Biochemist: Which surface does this antibody Fv cover? Its target is a nucleic-acid-binding protein from Leptospira.

Target sequence: MRIVLDANVIISALISNGLSHQVVDICIDDHEVFMSKALNTEVLNFFVRKVKTTIDEKHRIAKFLDELGPEIVPKGKPPVICRDKNDNHVLHLVQTCSARILISGDQDLLVLKKHEHTPILTPRQFLEVLNSGKLDGENFA

Starting design: VH: QVQLQESGPGLVKPSETLSLTCTVSGFLVSGYIHHWVRQAPGKGLEWLGVIYFLGIAKYNTPFTSRLTISVDTSKNQFSLKLSSVTAADTAVYYCARQDSIELAHWGQGTLVTVSS VL: EIVLTQSPDFQSVTPKEKVTITCRASQSVDTGLHWYQQKPDQSPKLLIKHASESVSGIPSRFSGSGSGTDFTLTINSLEAEDAATYYCQQFYDGLLTFGQGTKLEIK

Structure prediction before any mutation:
Amino acid sequence: MRIVLDANVIISALISNGLSHQVVDICIDDHEVFMSKALNTEVLNFFVRKVKTTIDEKHRIAKFLDELGPEIVPKGKPPVICRDKNDNHVLHLVQTCSARILISGDQDLLVLKKHEHTPILTPRQFLEVLNSGKLDGENFA
Amino acid sequence: QVQLQESGPGLVKPSETLSLTCTVSGFLVSGYIHHWVRQAPGKGLEWLGVIYFLGIAKYNTPFTSRLTISVDTSKNQFSLKLSSVTAADTAVYYCARQDSIELAHWGQGTLVTVSS
Amino acid sequence: EIVLTQSPDFQSVTPKEKVTITCRASQSVDTGLHWYQQKPDQSPKLLIKHASESVSGIPSRFSGSGSGTDFTLTINSLEAEDAATYYCQQFYDGLLTFGQGTKLEIK
């Protein structure tokens, strides 16, 4: 499937051994993850500012993000749905790559439930879809 | 079974480097986040630092200049080096695995004495 | 740095009684507080995670409550094997800290 992971899912996967870590591993192995410059920058800025990573550590994170998926340039009209511009850029990426699923832990995105035809799921909800093949009792292709 | 086991010299001279290794079994060291914690005799628990995925390390503030935590995936181990030790560094040293954000699995601990 | 202050430092207790231990955080940690038991000459053992969540293999007489800054560990119907030192722990602000410990002894 074509998948977009928001920045906090990617960050949580690197600093916690929880559902986000499991989801990112599955996506690397079995799915197509798409990135953007804005998403890449958001993840890197968290580690520089909050974790205060060394130059070598920043390089390893950047390499991981490059391997996670191709960086694409968003196109078309950017969505203006969330008040936080950082959330709108991830929806723009979802439009551009026609993502099948957006995986997020951000409540501002999750309250939308979907963007156009792309469902917005938590890491837990994504794992439930994989295990059952269903979303909200409906078959998920 | 998930197991962690500390190993290293029990006696270290002042000003030298304390070096400990945690060997893990039942899981791959690279699949989890790991911590070092110590306990001076008769005292409470003191967090030393963490090594996250991708080898990203963070240390408790008093130790940032003296402490290095590293991982060796080929040996399924992670390690601690504490430089310039004094008698104040005498403690039981524990390695621990983080599950979600809690320290769910601990080694049995190893006593390191800093003495001439 | 978030300082965790436990109370009491020490308590002598009678079997079958209910025991409460408190942990106060210097700033909010939401529910990100965990409790550990350490018996003499043993490593710490996780008792309660995320303030109130049970841990597999831990007796049901152990329970936790609280959120924000004020947290409580409760031992209902204390047993002699519960003589130990108890620690709270947080990892909310990127630096992990432990409380100073609460030692329980059996009368």

Structural biologist: It covers several helices and an adjoining loop. Heavy CDR2 lies against the target's hydrophobic L14, I15, F47, I61 and F64 and reaches its H21, E57 and R60, while heavy CDR1 and CDR3 meet the target loop at S16 and N17. Numbering is sequential along each chain. These structures are computed, and every verdict on binding is a prediction from the modelled interface rather than a measurement. Each mutant is compared with the reference, the best design so far.

Biochemist: How does heavy F53L affect recognition of the target?

Structural biologist: Predicted recognition suffers badly. In the starting design, this CDR2 phenylalanine rests against target L14, N17 and H21. Leucine may be too small to span that patch, but the mutant cannot be placed reliably, so its contacts are unknown.

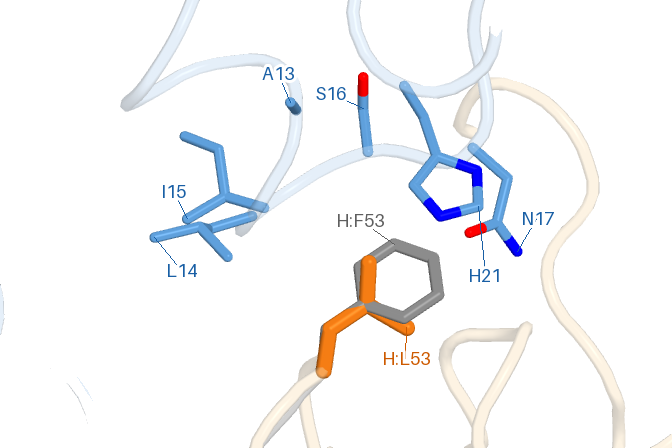
Heavy F53L is shown near target L14, N17 and H21, with the old side chain gray, the new one orange and target residues blue. Throughout, dashed lines are the polar contacts of just the one model drawn; the description keeps to bonds found in a majority of the models.

Biochemist: Does light G94L improve recognition?

Structural biologist: Yes, predicted recognition improves greatly, and this becomes the reference. The glycine in light CDR3 has no consistent contact, whereas leucine reaches target K50. The added nonpolar surface probably outweighs the loss of a hydrogen bond from the heavy S100 backbone to target S16.

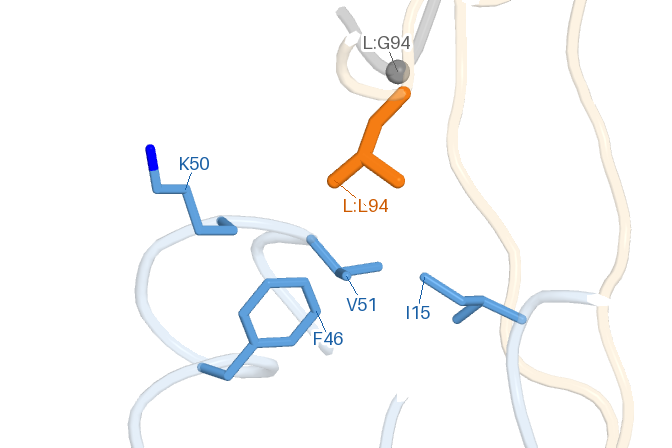
Light G94L is shown with target I15, F46, K50 and V51.

Biochemist: Does heavy L54M+G55Y+A57V reduce the hold on the target?

Structural biologist: Yes, the predicted hold is much reduced. These CDR2 positions keep their backbone hydrogen bonds to target R60 and E57. However, heavy L54 nestles among target L14, I61 and F64, while methionine lies against R60 instead. Light L94 also shifts from target K50 to V51. Leaving the hydrophobic cluster is a plausible cost, though the mutations are not separated.

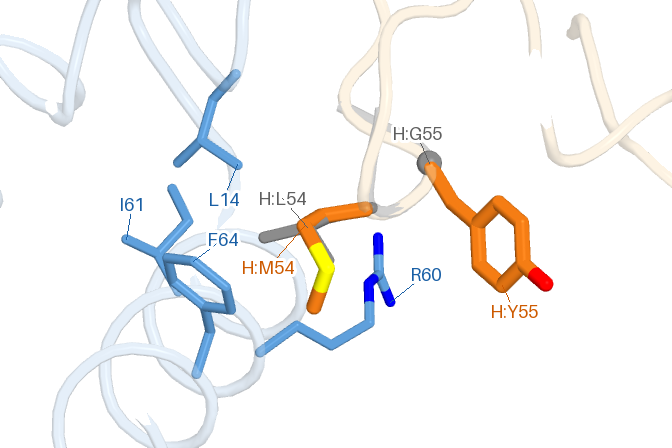
Heavy L54M+G55Y is shown with target L14, R60, I61 and F64.

Biochemist: What does heavy L54I do to recognition?

Structural biologist: Recognition is predicted to suffer. Isoleucine keeps leucine's contacts with target L14, I61, F64 and R60, and light D93 even gains a salt bridge to target K50. The contacts do not explain the decline; perhaps a side chain that branches nearer the backbone fits less comfortably.

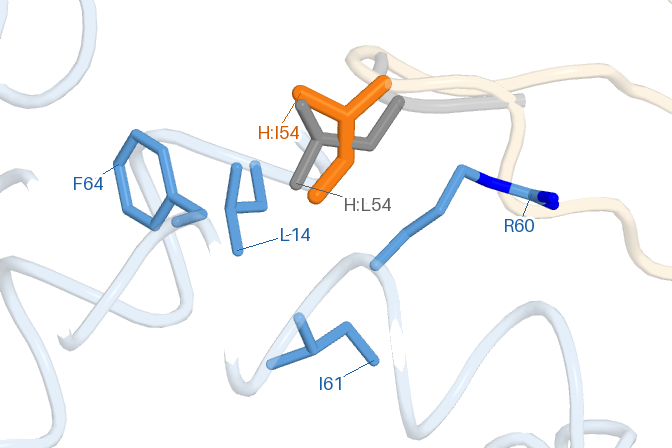
Heavy L54I is shown with target L14, R60, I61 and F64.

Biochemist: Does heavy I33V+F53K+A57T confer better recognition?

Structural biologist: No, modelled recognition worsens. In CDR1, heavy V33 keeps target I15, loses S16 and makes a backbone hydrogen bond to N17. Heavy K53 gives up the ring's packing against target N17 and the backbone bond to L14, but hydrogen-bonds to H21 and the backbones of A13 and S16. Heavy T57 adds a bond to target E57. The new polar contacts may not repay the lost packing, but no single mutation can be blamed.

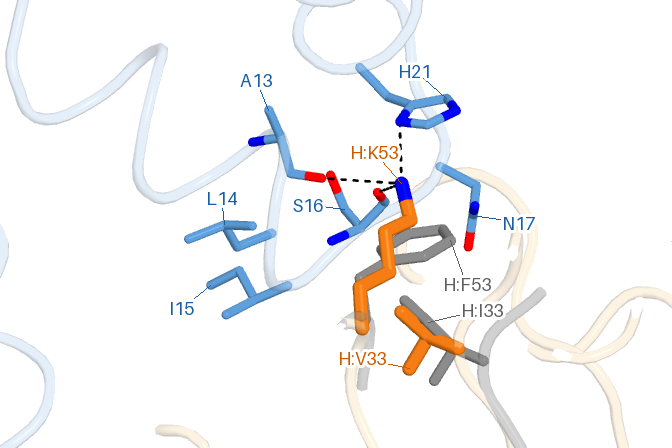
Heavy I33V+F53K is shown with target A13 through N17 and H21.

Biochemist: Does heavy A57T+S100D loosen the hold?

Structural biologist: No, the predicted hold becomes firmer, and both mutations join the reference. Threonine keeps alanine's backbone hydrogen bond to target E57 and adds one through its hydroxyl, a good partner for a carboxylate. In CDR3, heavy D100 only grazes target S16, N17 and G18, where serine has no stable contact. Heavy K58 and Q98 also gain bonds to the backbones of target V51 and I15, respectively. Either mutation could be responsible.

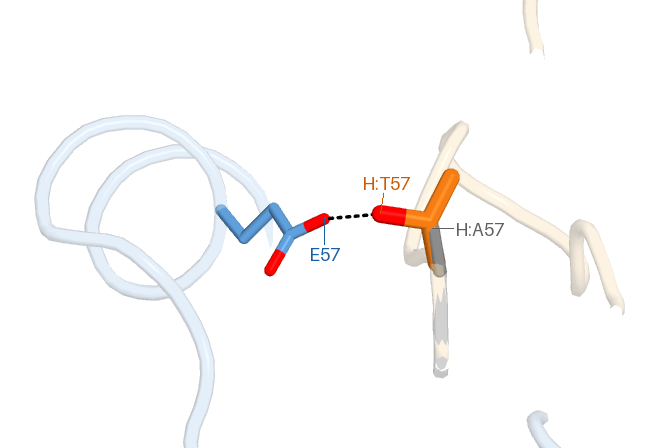
Heavy A57T is shown with target E57.

Biochemist: What is the effect of heavy G31A + heavy I56W + light L94W?

Structural biologist: Predicted recognition falls sharply. Heavy A31, like the glycine, hardly meets target N17. Heavy W56 adds target L14 and T53 to isoleucine's F47, E57 and I61, and light W94 adds target I15 and V51 to leucine's F46 and K50. Meanwhile, heavy K58 loses its bond to target K50 and its packing against V51. The bulky rings touch more residues but may crowd the interface.

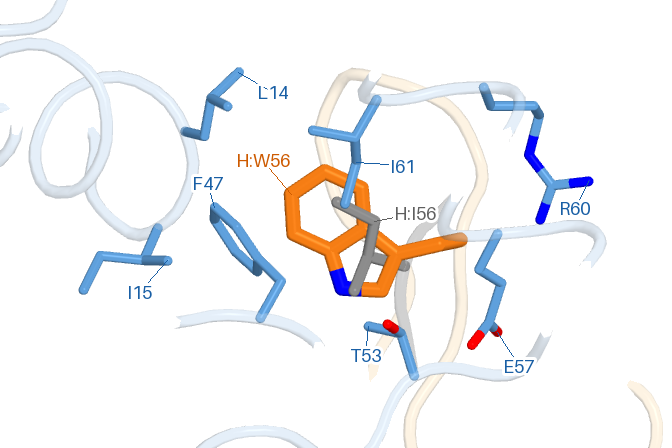
Heavy I56W is shown with target L14, F47, T53, E57 and I61.

Biochemist: Is recognition improved by heavy Y32L+Y52R+G55D?

Structural biologist: No, it is predicted to be far worse. Heavy L32 largely loses tyrosine's contact with target N17. Heavy R52 stays against target I15 and adds a bond to its backbone, while heavy D55 retains the backbone bond to target R60. Heavy I33 loses target I15, which light L94 picks up, and heavy K58 loses contacts with target K50 and V51. Lost packing and new charges beside a hydrophobic patch could both contribute.

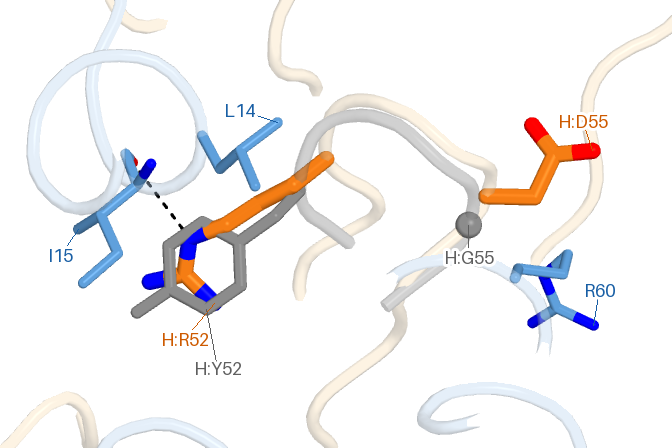
Heavy Y52R+G55D is shown with target L14, I15 and R60.

Biochemist: Does heavy L54N+K58R weaken the hold?

Structural biologist: Yes, the expected hold is far weaker. In the reference, heavy L54 sits among target L14, I61 and F64, and heavy K58 bonds to the backbones of target K50 and V51. The mutant has no dependable modelled arrangement. Polar asparagine seems a poor match for the hydrophobic cluster, but arginine's share is unknown.

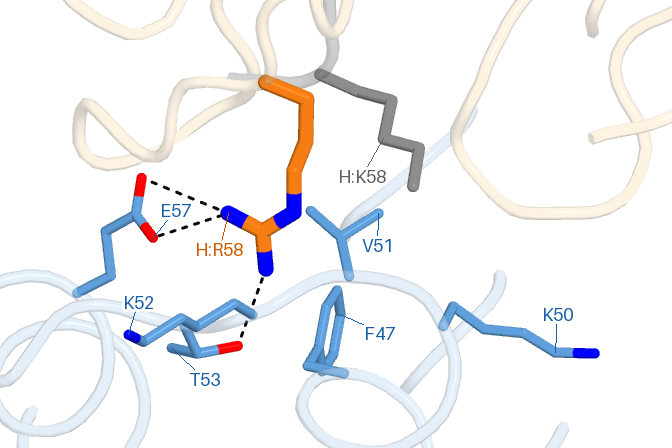
Heavy K58R is shown with target F47, K50, V51 and E57.

Biochemist: How does recognition respond to heavy Y52I+G55N+I56N?

Structural biologist: It suffers severely in the prediction. The reference has heavy Y52 against target I15, the heavy G55 backbone bonded to target R60, and heavy I56 against target F47, E57 and I61. Where the mutant sits is uncertain, so I can only suspect that removing the ring and making this stretch more polar spoils the fit.

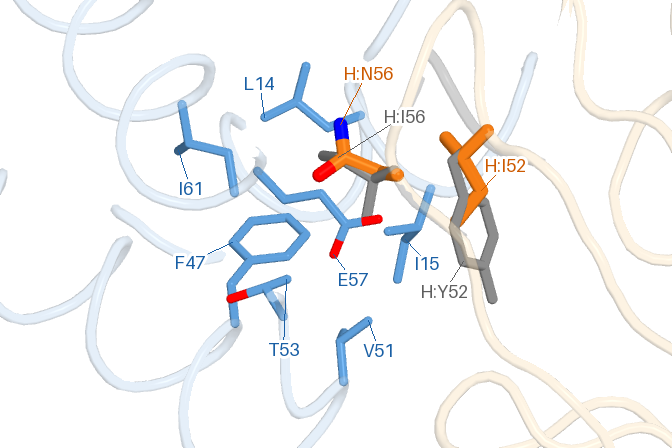
Heavy Y52I+I56N is laid onto the reference's pose, near target I15, F47, E57 and I61.

Biochemist: Does heavy Y52V+T57Y give better recognition?

Structural biologist: No, computed recognition is much worse. Valine still touches target I15, but heavy Y57 keeps only the backbone bond to target E57, losing threonine's side-chain bond. Light L94 exchanges target F46 and K50 for I15, and heavy K58 loses its bond to target K50. That suggests a disturbance spreading beyond the mutated positions.

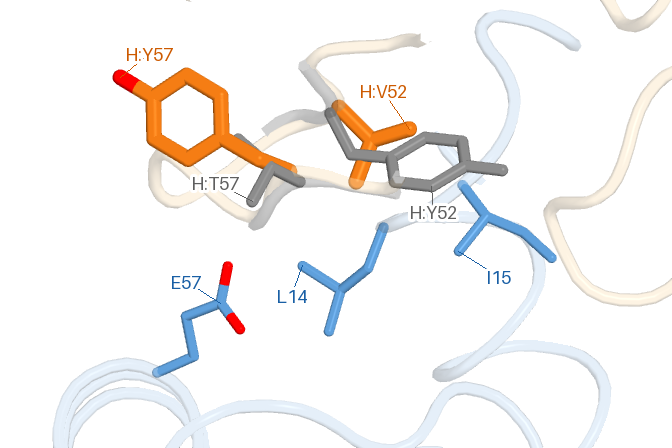
Heavy Y52V+T57Y is shown with target L14, I15 and E57.

Biochemist: Is the hold reduced by heavy I56H+K58S?

Structural biologist: Yes, the predicted hold drops steeply. Histidine keeps isoleucine's partners and adds a hydrogen bond to the target L14 backbone. Serine loses lysine's bonds to target K50 and V51 and only brushes V51. Gains elsewhere, including a salt bridge from light D93 to target K50, do not compensate. The cost may come from the short serine, the more polar histidine beside target F47 and I61, or both.

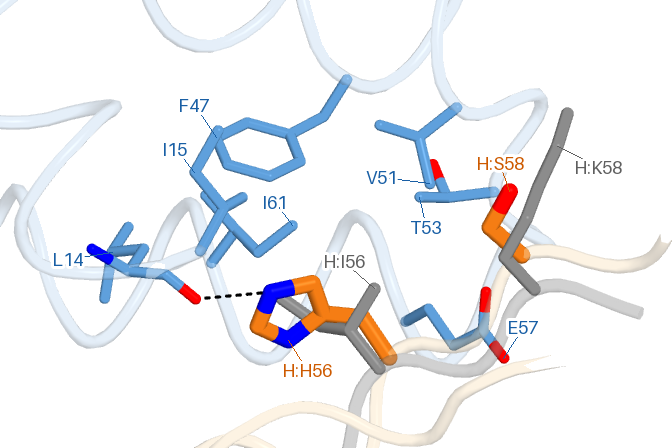
Heavy I56H+K58S is shown with target L14, F47, V51, E57 and I61.

Biochemist: What happens to recognition with heavy I33V+Y52F+K58Y?

Structural biologist: Predicted recognition improves, making this the reference. Heavy V33 only skims target I15 and S16, where isoleucine packs, and heavy F52 keeps target I15 without the hydroxyl. Heavy Y58 rests on target V51 but gives up lysine's hydrogen bonds. Nearby, heavy F53 gains contact with target S16 and a backbone bond to L14. CDR2 may settle more snugly, though the credit belongs to the combination.

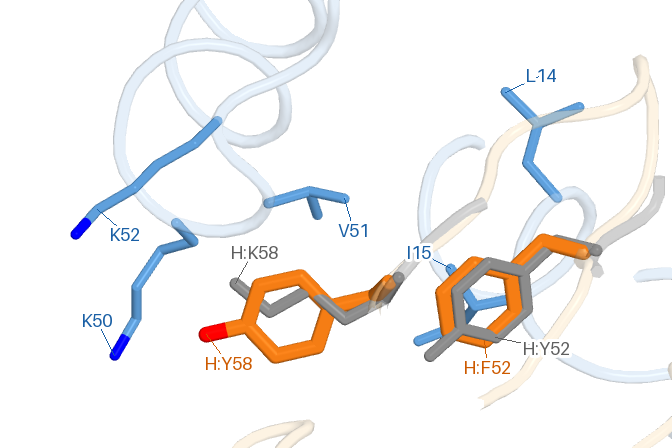
Heavy Y52F+K58Y is shown with target L14, I15, K50 and V51.

Biochemist: Does heavy F52Y+F53R enhance recognition?

Structural biologist: No, modelled recognition worsens greatly. The restored tyrosine still meets target I15. Arginine hydrogen-bonds to target H21 and the A13 backbone, but loses phenylalanine's contacts with L14, S16 and N17. New backbone bonds from heavy V33, D99 and D100 to target N17 do not rescue it. Since earlier references carry heavy Y52, arginine is the likelier cause.

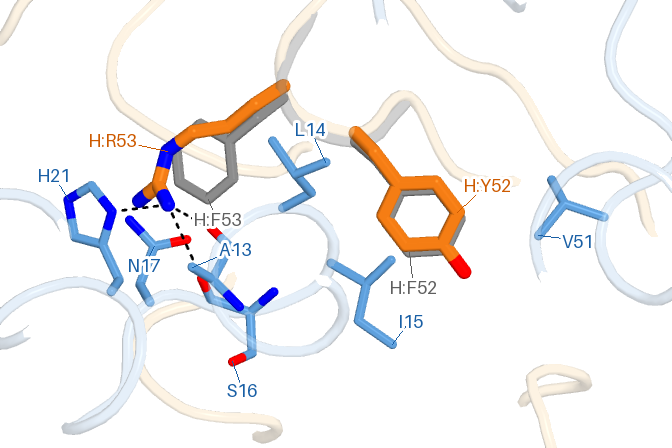
Heavy F52Y+F53R is shown with target A13 through N17 and H21.

Biochemist: Does heavy L54G lessen the hold?

Structural biologist: Yes, the predicted hold is far weaker. Glycine loses the packing against target L14, I61 and F64, along with the backbone bond to R60. Heavy I56 shifts from target F47 to L14, and heavy T57 loses its backbone bond to target E57. This single mutation suggests that leucine both fills the cluster and positions its loop.

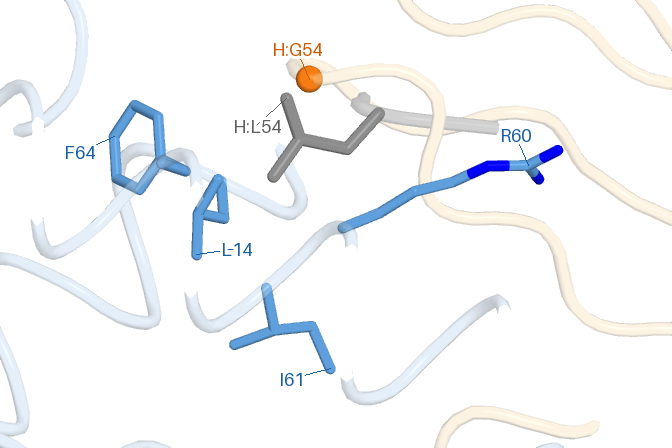
Heavy L54G is shown with target L14, R60, I61 and F64.

Biochemist: How does heavy V33I+F53R+Q98A affect recognition?

Structural biologist: Predicted recognition suffers greatly. Isoleucine restores packing against target I15 and S16. Arginine keeps target L14 and H21 and hydrogen-bonds to A13, N17 and H21, but lacks the ring's packing against S16 and N17. Heavy A98 loses glutamine's bond to the target I15 backbone and scarcely reaches N17. Losing either the ring or that bond could matter.

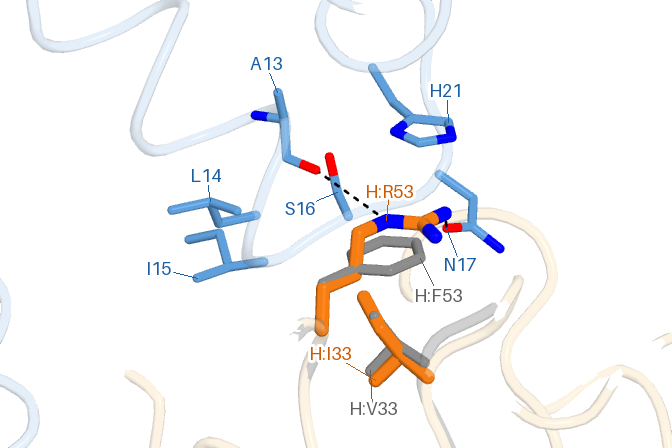
Heavy V33I+F53R is shown with target A13 through N17 and H21.

Biochemist: Which design ranks highest overall?

Structural biologist: The one carrying heavy I33V+Y52F+A57T+K58Y+S100D and light G94L. Its interface is confidently modelled, and it is predicted to bind far better than the starting design.

Final design: VH: QVQLQESGPGLVKPSETLSLTCTVSGFLVSGYVHHWVRQAPGKGLEWLGVIFFLGITYYNTPFTSRLTISVDTSKNQFSLKLSSVTAADTAVYYCARQDDIELAHWGQGTLVTVSS VL: EIVLTQSPDFQSVTPKEKVTITCRASQSVDTGLHWYQQKPDQSPKLLIKHASESVSGIPSRFSGSGSGTDFTLTINSLEAEDAATYYCQQFYDLLLTFGQGTKLEIK

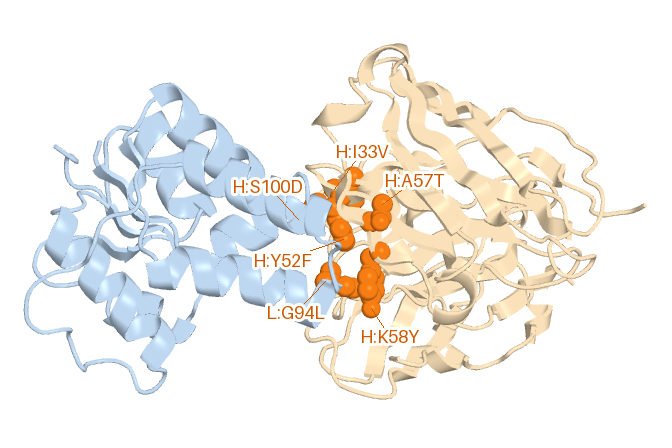
The whole final complex is shown with the target pale blue, the binder pale orange and side chains that differ from the start as orange spheres.

Biochemist: What does this target want from a binder?

Structural biologist: The predictions favor a closely fitted, largely hydrophobic heavy CDR2, supported by light CDR3. Single mutations give the clearest evidence: phenylalanine at heavy 53 across target L14, N17 and H21, leucine at heavy 54 among target L14, I61 and F64, and leucine rather than glycine at light 94, near target F46 and K50.

With less certainty, the combinations favor an aromatic ring at heavy 52 on target I15, isoleucine at heavy 56 against target F47 and I61, and tyrosine at heavy 58 on target V51. Around that core, heavy T57 hydrogen-bonds to target E57, heavy Q98 to the target I15 backbone, and the backbones of heavy L54 and G55 to target R60.

The predictions argue against shrinking or reshaping heavy 53 and 54, and they disfavor the combinations that put charged or strongly polar side chains into heavy 52 through 56, or tryptophans at both heavy 56 and light 94. Above all, they discourage trading well-fitted hydrophobic packing for extra hydrogen bonds.